The target was a tail assembly chaperone from Ktedonobacteraceae, possibly a single domain of the protein, and the starting design was an 86-residue helical minibinder.

Target: MSEQFLFDDFFVAQDASDEGELIEVEINDRLVPVYIKRGLSFEDKAAAKAVGVKQRVKPNGEVEIVSMDEAAFAVELLYRCIVSWPFVYSSGRKVPVSRENIRLMLSEGAEAVAQVLLQRINKKREAKQPFTTPSE

Starting design: SRRRRRREFIKKVAIEVFNEFKEAVRELGIAGDDEAVQELFEEYKEKYGEEVAEELGDENGEAQQKFIMFMDMLYFMYYGDDDDDQ

Structure prediction before any mutation:
């Protein structure tokens, strides 16, 4: 076998055929199926963090968070995490997952998606396990 | 507006609570124990989420949900990169 530096060995795959993980988010009293990435790349994590907070170093050397731009953070988080969503224009054309379209979402809907994403991401890091069914 | 001021208040509280949480992690010496850190974080979310709801007279849990959202955002942004930080 020849030696190879395979993309999948060094990168987080963004395979066009990979649908991602299904989540269902309640928006306007409807369950909306959204597919999200199974994991975030270094760039995805860094981009979401970079938009979000202002920090300072306290006299004791500890880092303190001063302010947060939660709207910019939510847009970037959704953009980086969403593989697909079911929205269509009246023409039947798919609405692209883009920062512009995410900014056009009703705030309650965008925040609902963001909350579900954060809970899954933060829980996965803690447990280091995949999401389990409620009956288990 | 009143809604904007309420949202900004909840956000300010979340930042303050999260900074207190960071200090508690350090004082308890649990920074290397991801499970213990997350457990403490959930306790902070619950305790201070209930306090925010009570303070604002939150009839439908909206303020508490907003507080929890802000806390989860802060947690991601502070603890979200496990690989390259010291």

The structures and effects on binding described here are computed estimates, presumably reasonable, and none was measured.

The binder's first helix lay along a target strand, with Ile15, Phe18 and Asn19 around the target's Ile65. The binder's Arg7 and Lys11 formed salt bridges to the target's Glu70. From the third helix, Met73, Phe76 and Met77 reached a largely hydrophobic surface including the target's Met68, Phe73 and Leu118. Each candidate was made from the template, the best design so far, and compared with it. All edits were to the binder.

## Candidate 1

Gln38Asp + Asp72Tyr + Met77Phe ranked lower. In the third helix, Phe77 met the target's Lys49, Val53 and Gln55 but gave up methionine's contacts with Met68 and Phe73, while Tyr72 lost a backbone hydrogen bond to the target's Asn122. Asp38, in the second helix, put a negative charge near the target's Glu126. Repulsion or poorer hydrophobic fit could explain the drop.

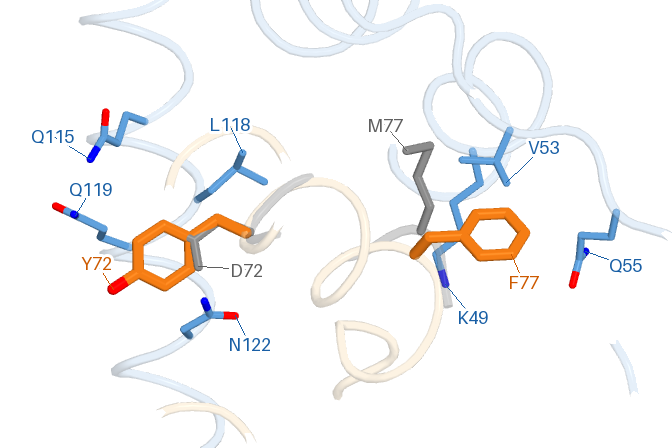
Met77Phe and Asp72Tyr near the target's Lys49, Val53, Gln55 and Leu118, with old side chains gray, new ones orange and target residues blue. These views use one predicted model apiece and draw its polar contacts as dashes; only those that persist from model to model count as bonds in the text.

## Candidate 2

Ile15Ala + Ile68Met + Met73Tyr was predicted to be very harmful. Alanine lost isoleucine's hold on the target's Ile65 and Ser67, and the binder's Asn19 also drew away from Ile65. Tyr73 touched more of the target, adding Met68 and Ala114, though its rigid ring may have fitted less comfortably than methionine. Binder position 68 had no lasting contact either way.

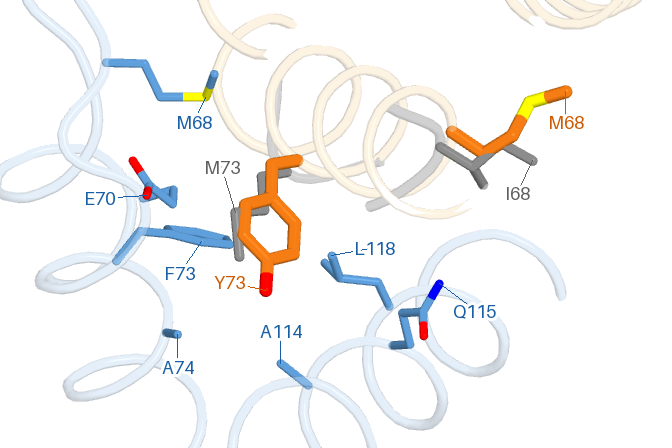
Met73Tyr and Ile68Met, shown with the target's Met68, Glu70, Phe73, Ala114 and Leu118.

## Candidate 3

With Ile15Trp + Met69Asn + Met77Asp, the design ranked far lower and had no reliable placement on the target. Met77 had rested against the target's Val53, Met68 and Phe73, where burying a charged aspartate would probably be costly. The bulk of Trp15, or the shorter, polar Asn69, may also have contributed.

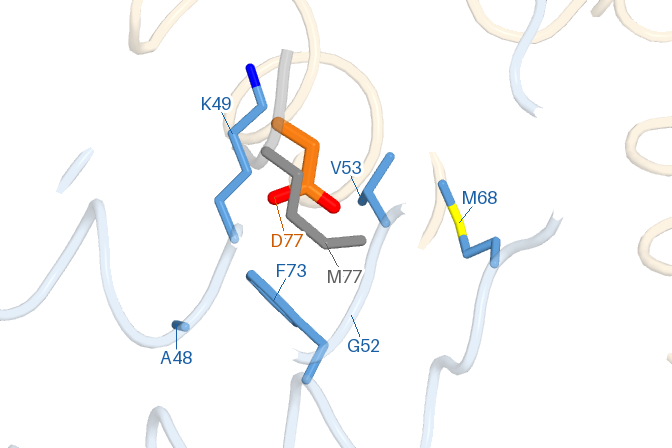
Met77Asp beside the target's Val53, Met68 and Phe73.

## Candidate 4

Lys22Ile + Leu74Met + Gly80Tyr ranked much lower, leaving the binder's position uncertain. Isoleucine cannot supply the side-chain hydrogen bond that Lys22 had made to the backbone of the target's Val63. Met74 changed the shape of a contact with the target's Ile65 and Met68, and Tyr80 may have constrained the loop after the third helix.

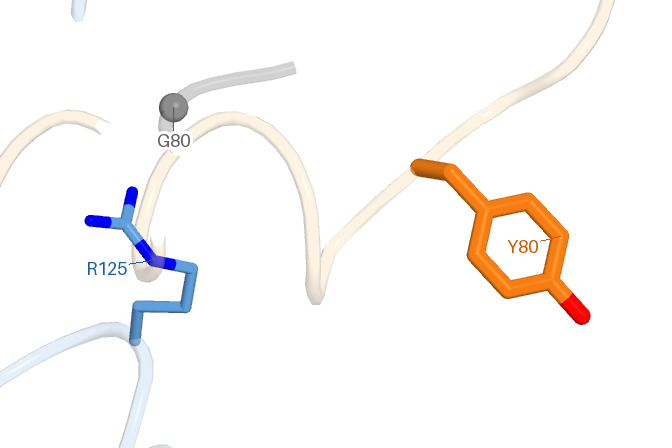
Gly80Tyr and the target's Arg125, with the variant laid onto the earlier design's pose.

## Candidate 5

The prediction for Asn19Gln + Gln38Gly + Phe70Tyr was strongly harmful. The binder shifted, and Gln19 lost asparagine's hydrogen bond to the backbone of the target's Ile65, a bond likely to depend on side-chain length. Tyr70 stayed against the target's Glu70 but left Met68. Gly38 lost contact with the target's Glu126 and may have loosened its own helix.

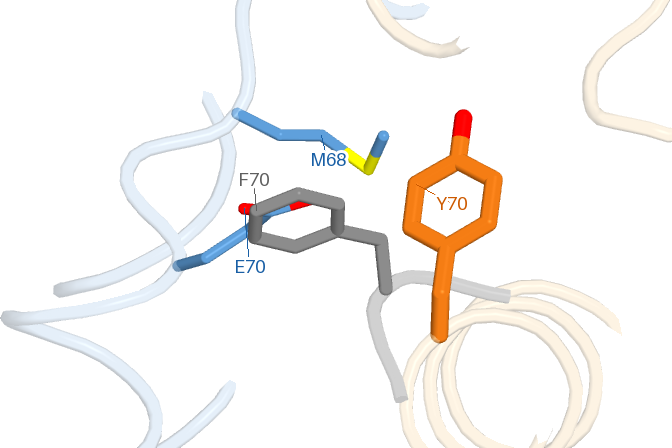
Phe70Tyr beside the target's Met68 and Glu70.

## Candidate 6

Arg26Met + Tyr75Phe + Asp84Ala was predicted to be harmless, and the template stayed. Met26 gave up the salt bridge to the target's Glu62, while Phe75 settled more firmly than tyrosine against the target's Asn122 and Arg125. Position 84, in the tail, remained clear of the target. Either these changes mattered little or they cancelled.

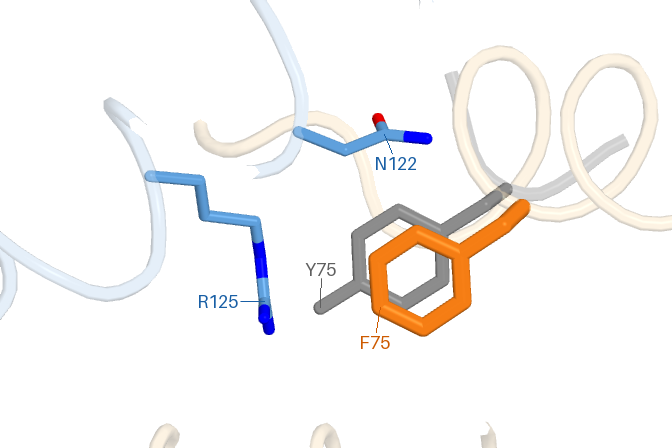
Tyr75Phe next to the target's Asn122 and Arg125.

## Candidate 7

Ile15His + Asn19Lys + Met73Ile fell far below the template, and no dependable complex emerged. Both first-helix edits replaced residues that had fitted against the target's Ile65. Isoleucine, branched close to the backbone, may also have lacked Met73's reach toward the target's Phe73 and Leu118.

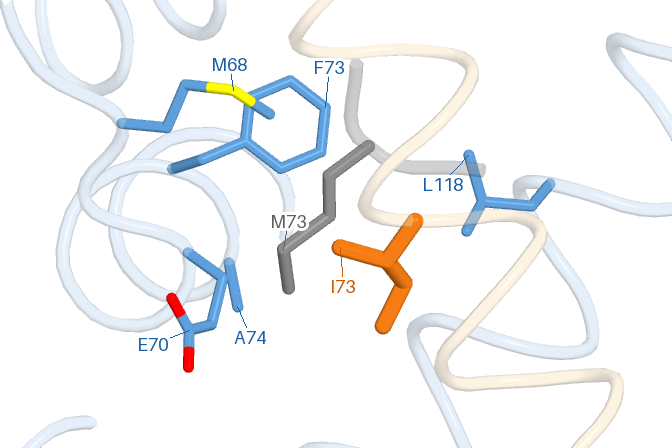
Met73Ile with the target's Met68, Glu70, Phe73 and Leu118.

## Candidate 8

Glu42Tyr + Tyr75Thr + Phe76Leu was predicted to do great harm. The binder could not be placed with confidence, so the cause was unclear. Leu76 shrank a side chain that had lain against the target's Phe73, Leu118 and Ile121. Positions 42 and 75 had made little or no target contact, but edits there could have disturbed the fold, as threonine suits helices poorly.

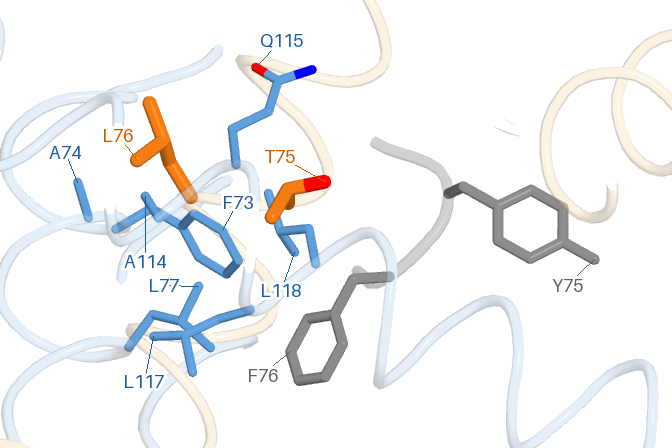
Phe76Leu and Tyr75Thr near the target's Phe73, Leu77 and Leu118, with the variant laid onto the earlier design's pose.

## Candidate 9

Arg7Asn + Phe70Ile + Met77Ile ranked level with the template and was not kept. Asn7 lost the salt bridges to the target's Glu70 and Glu111, and Ile70 only grazed the target. Ile77 kept a hydrophobic contact with the target's Phe73, while the binder's Tyr78 gained a hydrogen bond to the target's Gln55. Arg7's bridges thus appeared dispensable in this combination.

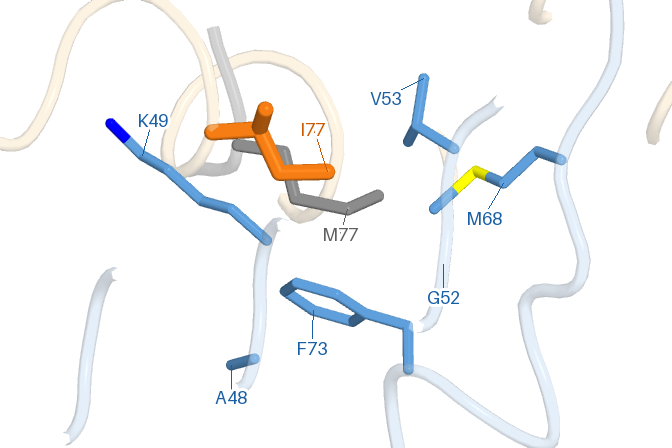
Met77Ile among the target's Lys49, Val53, Met68 and Phe73.

## Candidate 10

Glu35Phe + Lys66Gln + Tyr79Leu came out as harmless in the prediction and left the template in place. Gln66 dropped a salt bridge to the target's Glu111, Phe35 leaned against the target's Gln129, and Leu79 brushed the target's Arg125. The binder shifted, but these exchanges, apparently peripheral, made little net difference.

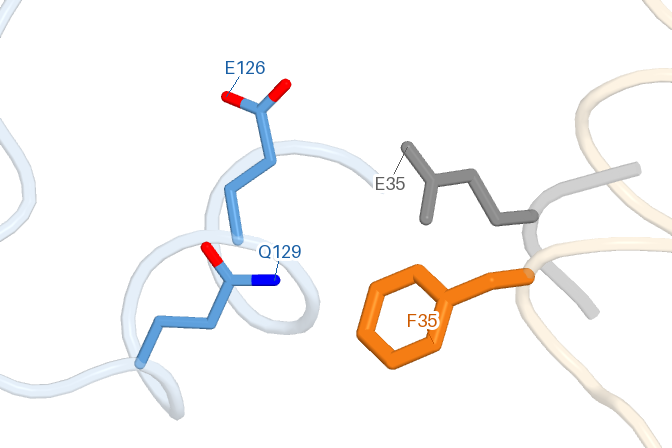
Glu35Phe near the target's Glu126 and Gln129.

## Candidate 11

Met69Glu + Phe76Tyr + Asp85Tyr ranked far lower, with no trustworthy binding arrangement. Met69 had lain against the target's Glu111, which would probably repel a glutamate. Tyr76 added a hydroxyl where phenylalanine had met mostly nonpolar side chains, another possible cost. Asp85, in the tail, had no lasting contact to lose.

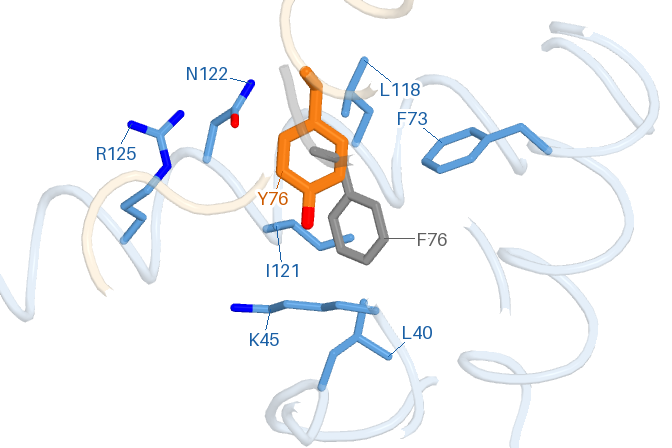
Phe76Tyr with the target's Leu40, Lys45, Phe73, Leu118 and Ile121.

## Candidate 12

Arg7Tyr + Ile15Gln + Glu35Lys was predicted to be harmful. Tyr7 traded its salt bridges for a hydrogen bond to the target's Glu70, and position 35 stayed marginal. Gln15 left the target's Ile65, and the binder's Asn19 lost its hydrogen bond there. Since Arg7 had been replaced before without a net loss, the loosened strand contact seemed the likelier cause.

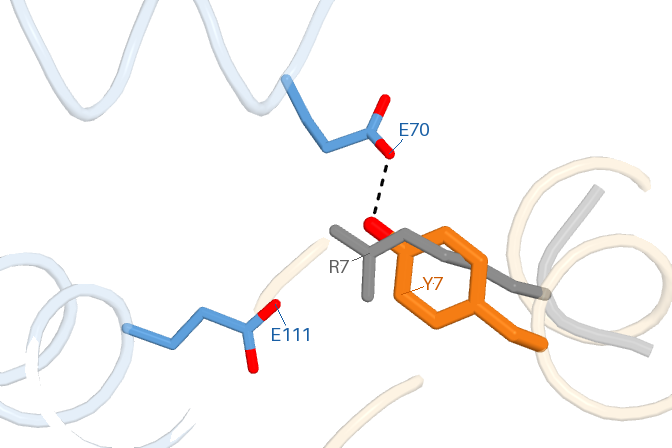
Arg7Tyr beside the target's Glu70 and Glu111.

## Candidate 13

Phe18Ala + Lys22Arg + Phe76Leu ranked higher and became the template. Arg22 kept the hydrogen bond to the backbone of the target's Val63 and also lay against that residue. Ala18 only skimmed the target's Ile65, but the binder's Ile15 now reached the target's Met68, suggesting that the first helix sat more snugly. Leu76 held the target's Leu118 and Ile121, exchanging Ala48, Lys49 and Phe73 for Lys45. No edit could be credited alone, though leucine at 76 was evidently tolerable here.

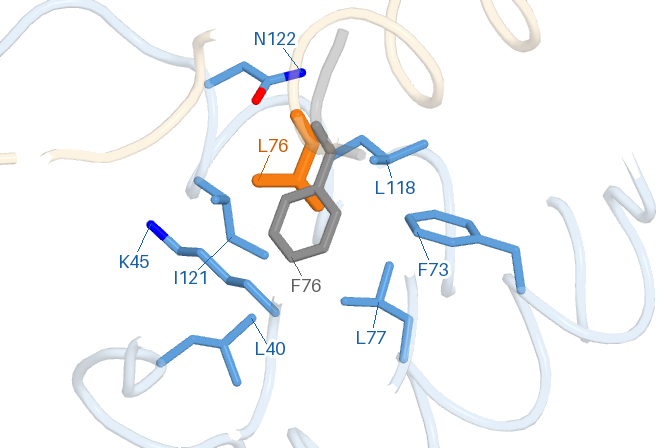
Phe76Leu near the target's Lys45, Phe73, Leu118 and Ile121.

## Candidate 14

For Ala18Tyr + Arg22Lys + Arg26Tyr, the ranking was much lower. The first helix slid along the target: Lys22 paired with the target's Glu70 instead of Val63, and Tyr26 moved from the target's Glu62 to Ile65, Val66 and Ser67. Tyr18 found no stable partner. Lysine at 22 had held the original position in the starting design, so the tyrosines were more plausible causes.

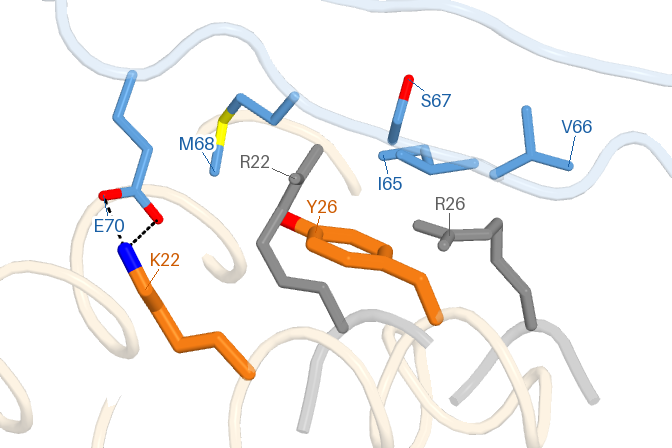
Arg26Tyr and Arg22Lys near the target's Ile65, Val66, Ser67 and Glu70, with the old binder laid onto the new pose.

## Candidate 15

Glu23Arg + Met69Leu + Tyr79Phe was predicted to be harmless and was not carried forward. Leu69 preserved methionine's contacts with the target's Glu111 and Gln115 and added Ala114. Arg23 gained a salt bridge to the target's Glu62 but approached the positive Lys58, perhaps offsetting the gain. Phe79 made no lasting contact.

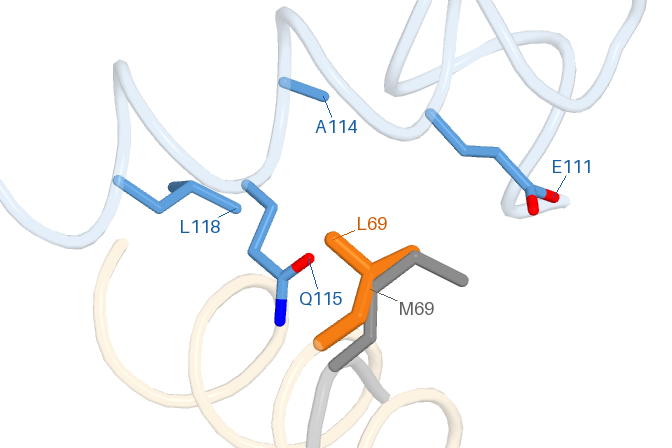
Met69Leu with the target's Glu111, Ala114, Gln115 and Leu118.

## Candidate 16

Ala18Leu + Arg26Lys + Leu74Arg ranked far below the template. Leu74 had nestled against the target's Ile65 and Met68, whereas arginine paired with the target's Glu70. The binder moved, Arg7 lost that same glutamate, and neither Leu18 nor Lys26 held the target. The new salt bridge was probably a poor trade for the hydrophobic contact.

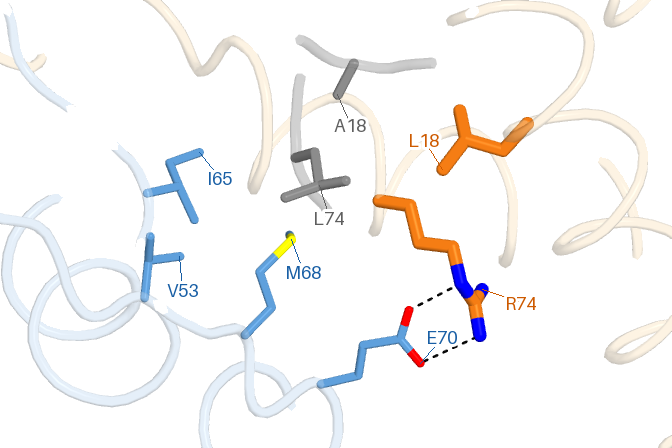
Leu74Arg and Ala18Leu with the target's Val53, Ile65, Met68 and Glu70.

## Candidate 17

Leu28Lys + Asp34Ala + Leu76Phe was predicted to be helpful and became the template. The restored Phe76 kept leucine's partners and added the target's Leu40, Phe73 and Leu77, while the binder's Tyr78 gained contact with the target's Val53. Lys28 stayed off the target, and Ala34 just reached the target's Arg125. A better-filled hydrophobic pocket is a plausible explanation, although the edits were not tested separately.

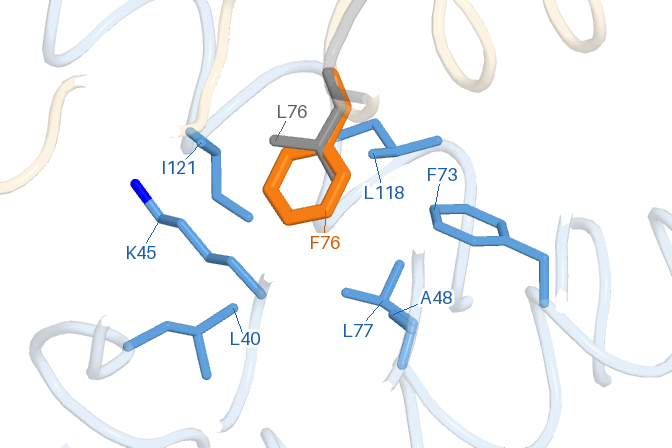
Leu76Phe among the target's Leu40, Lys45, Phe73, Leu77, Leu118 and Ile121.

## The final design

Candidate 17 was the best overall and ranked far higher than the start, with a confidently predicted interface. Its net edits were Phe18Ala + Lys22Arg + Leu28Lys + Asp34Ala.

Final design: SRRRRRREFIKKVAIEVANEFREAVREKGIAGDAEAVQELFEEYKEKYGEEVAEELGDENGEAQQKFIMFMDMLYFMYYGDDDDDQ

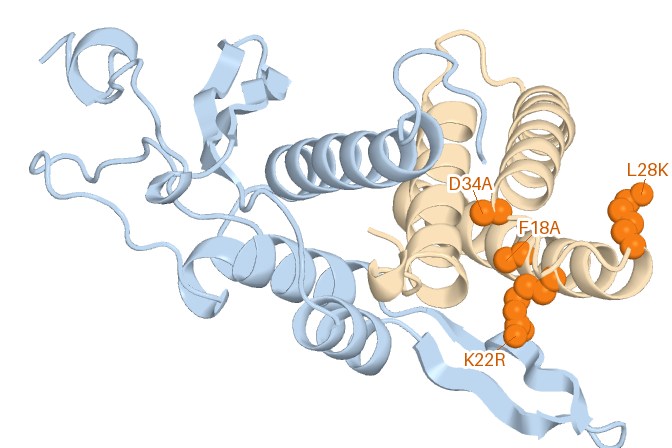
The final complex, with the target pale blue, the binder pale orange and side chains that differ from the start as orange spheres.

## What the target wants

The predictions favored nonpolar third-helix side chains against the target's Met68, Phe73, Leu118 and Ile121: Met73, Leu74, Phe76 and Met77. Leucine was workable at binder positions 69 and 76, as was isoleucine at 77. Along the target's Val63 to Met68 strand, they favored Ile15 for hydrophobic contact, Asn19 and Arg22 for hydrogen bonds to the backbone, and a small residue at 18. Individual salt bridges from binder positions 7, 26 and 66 appeared less essential.

Because edits always came in groups, the cautions are inferences. The predictions argued against charged or polar side chains at binder positions 69, 74 and 77, a hydroxyl at 76, and an acid facing the target's Glu126. Every candidate that replaced Ile15, Asn19, Met73 or Leu74 ranked lower.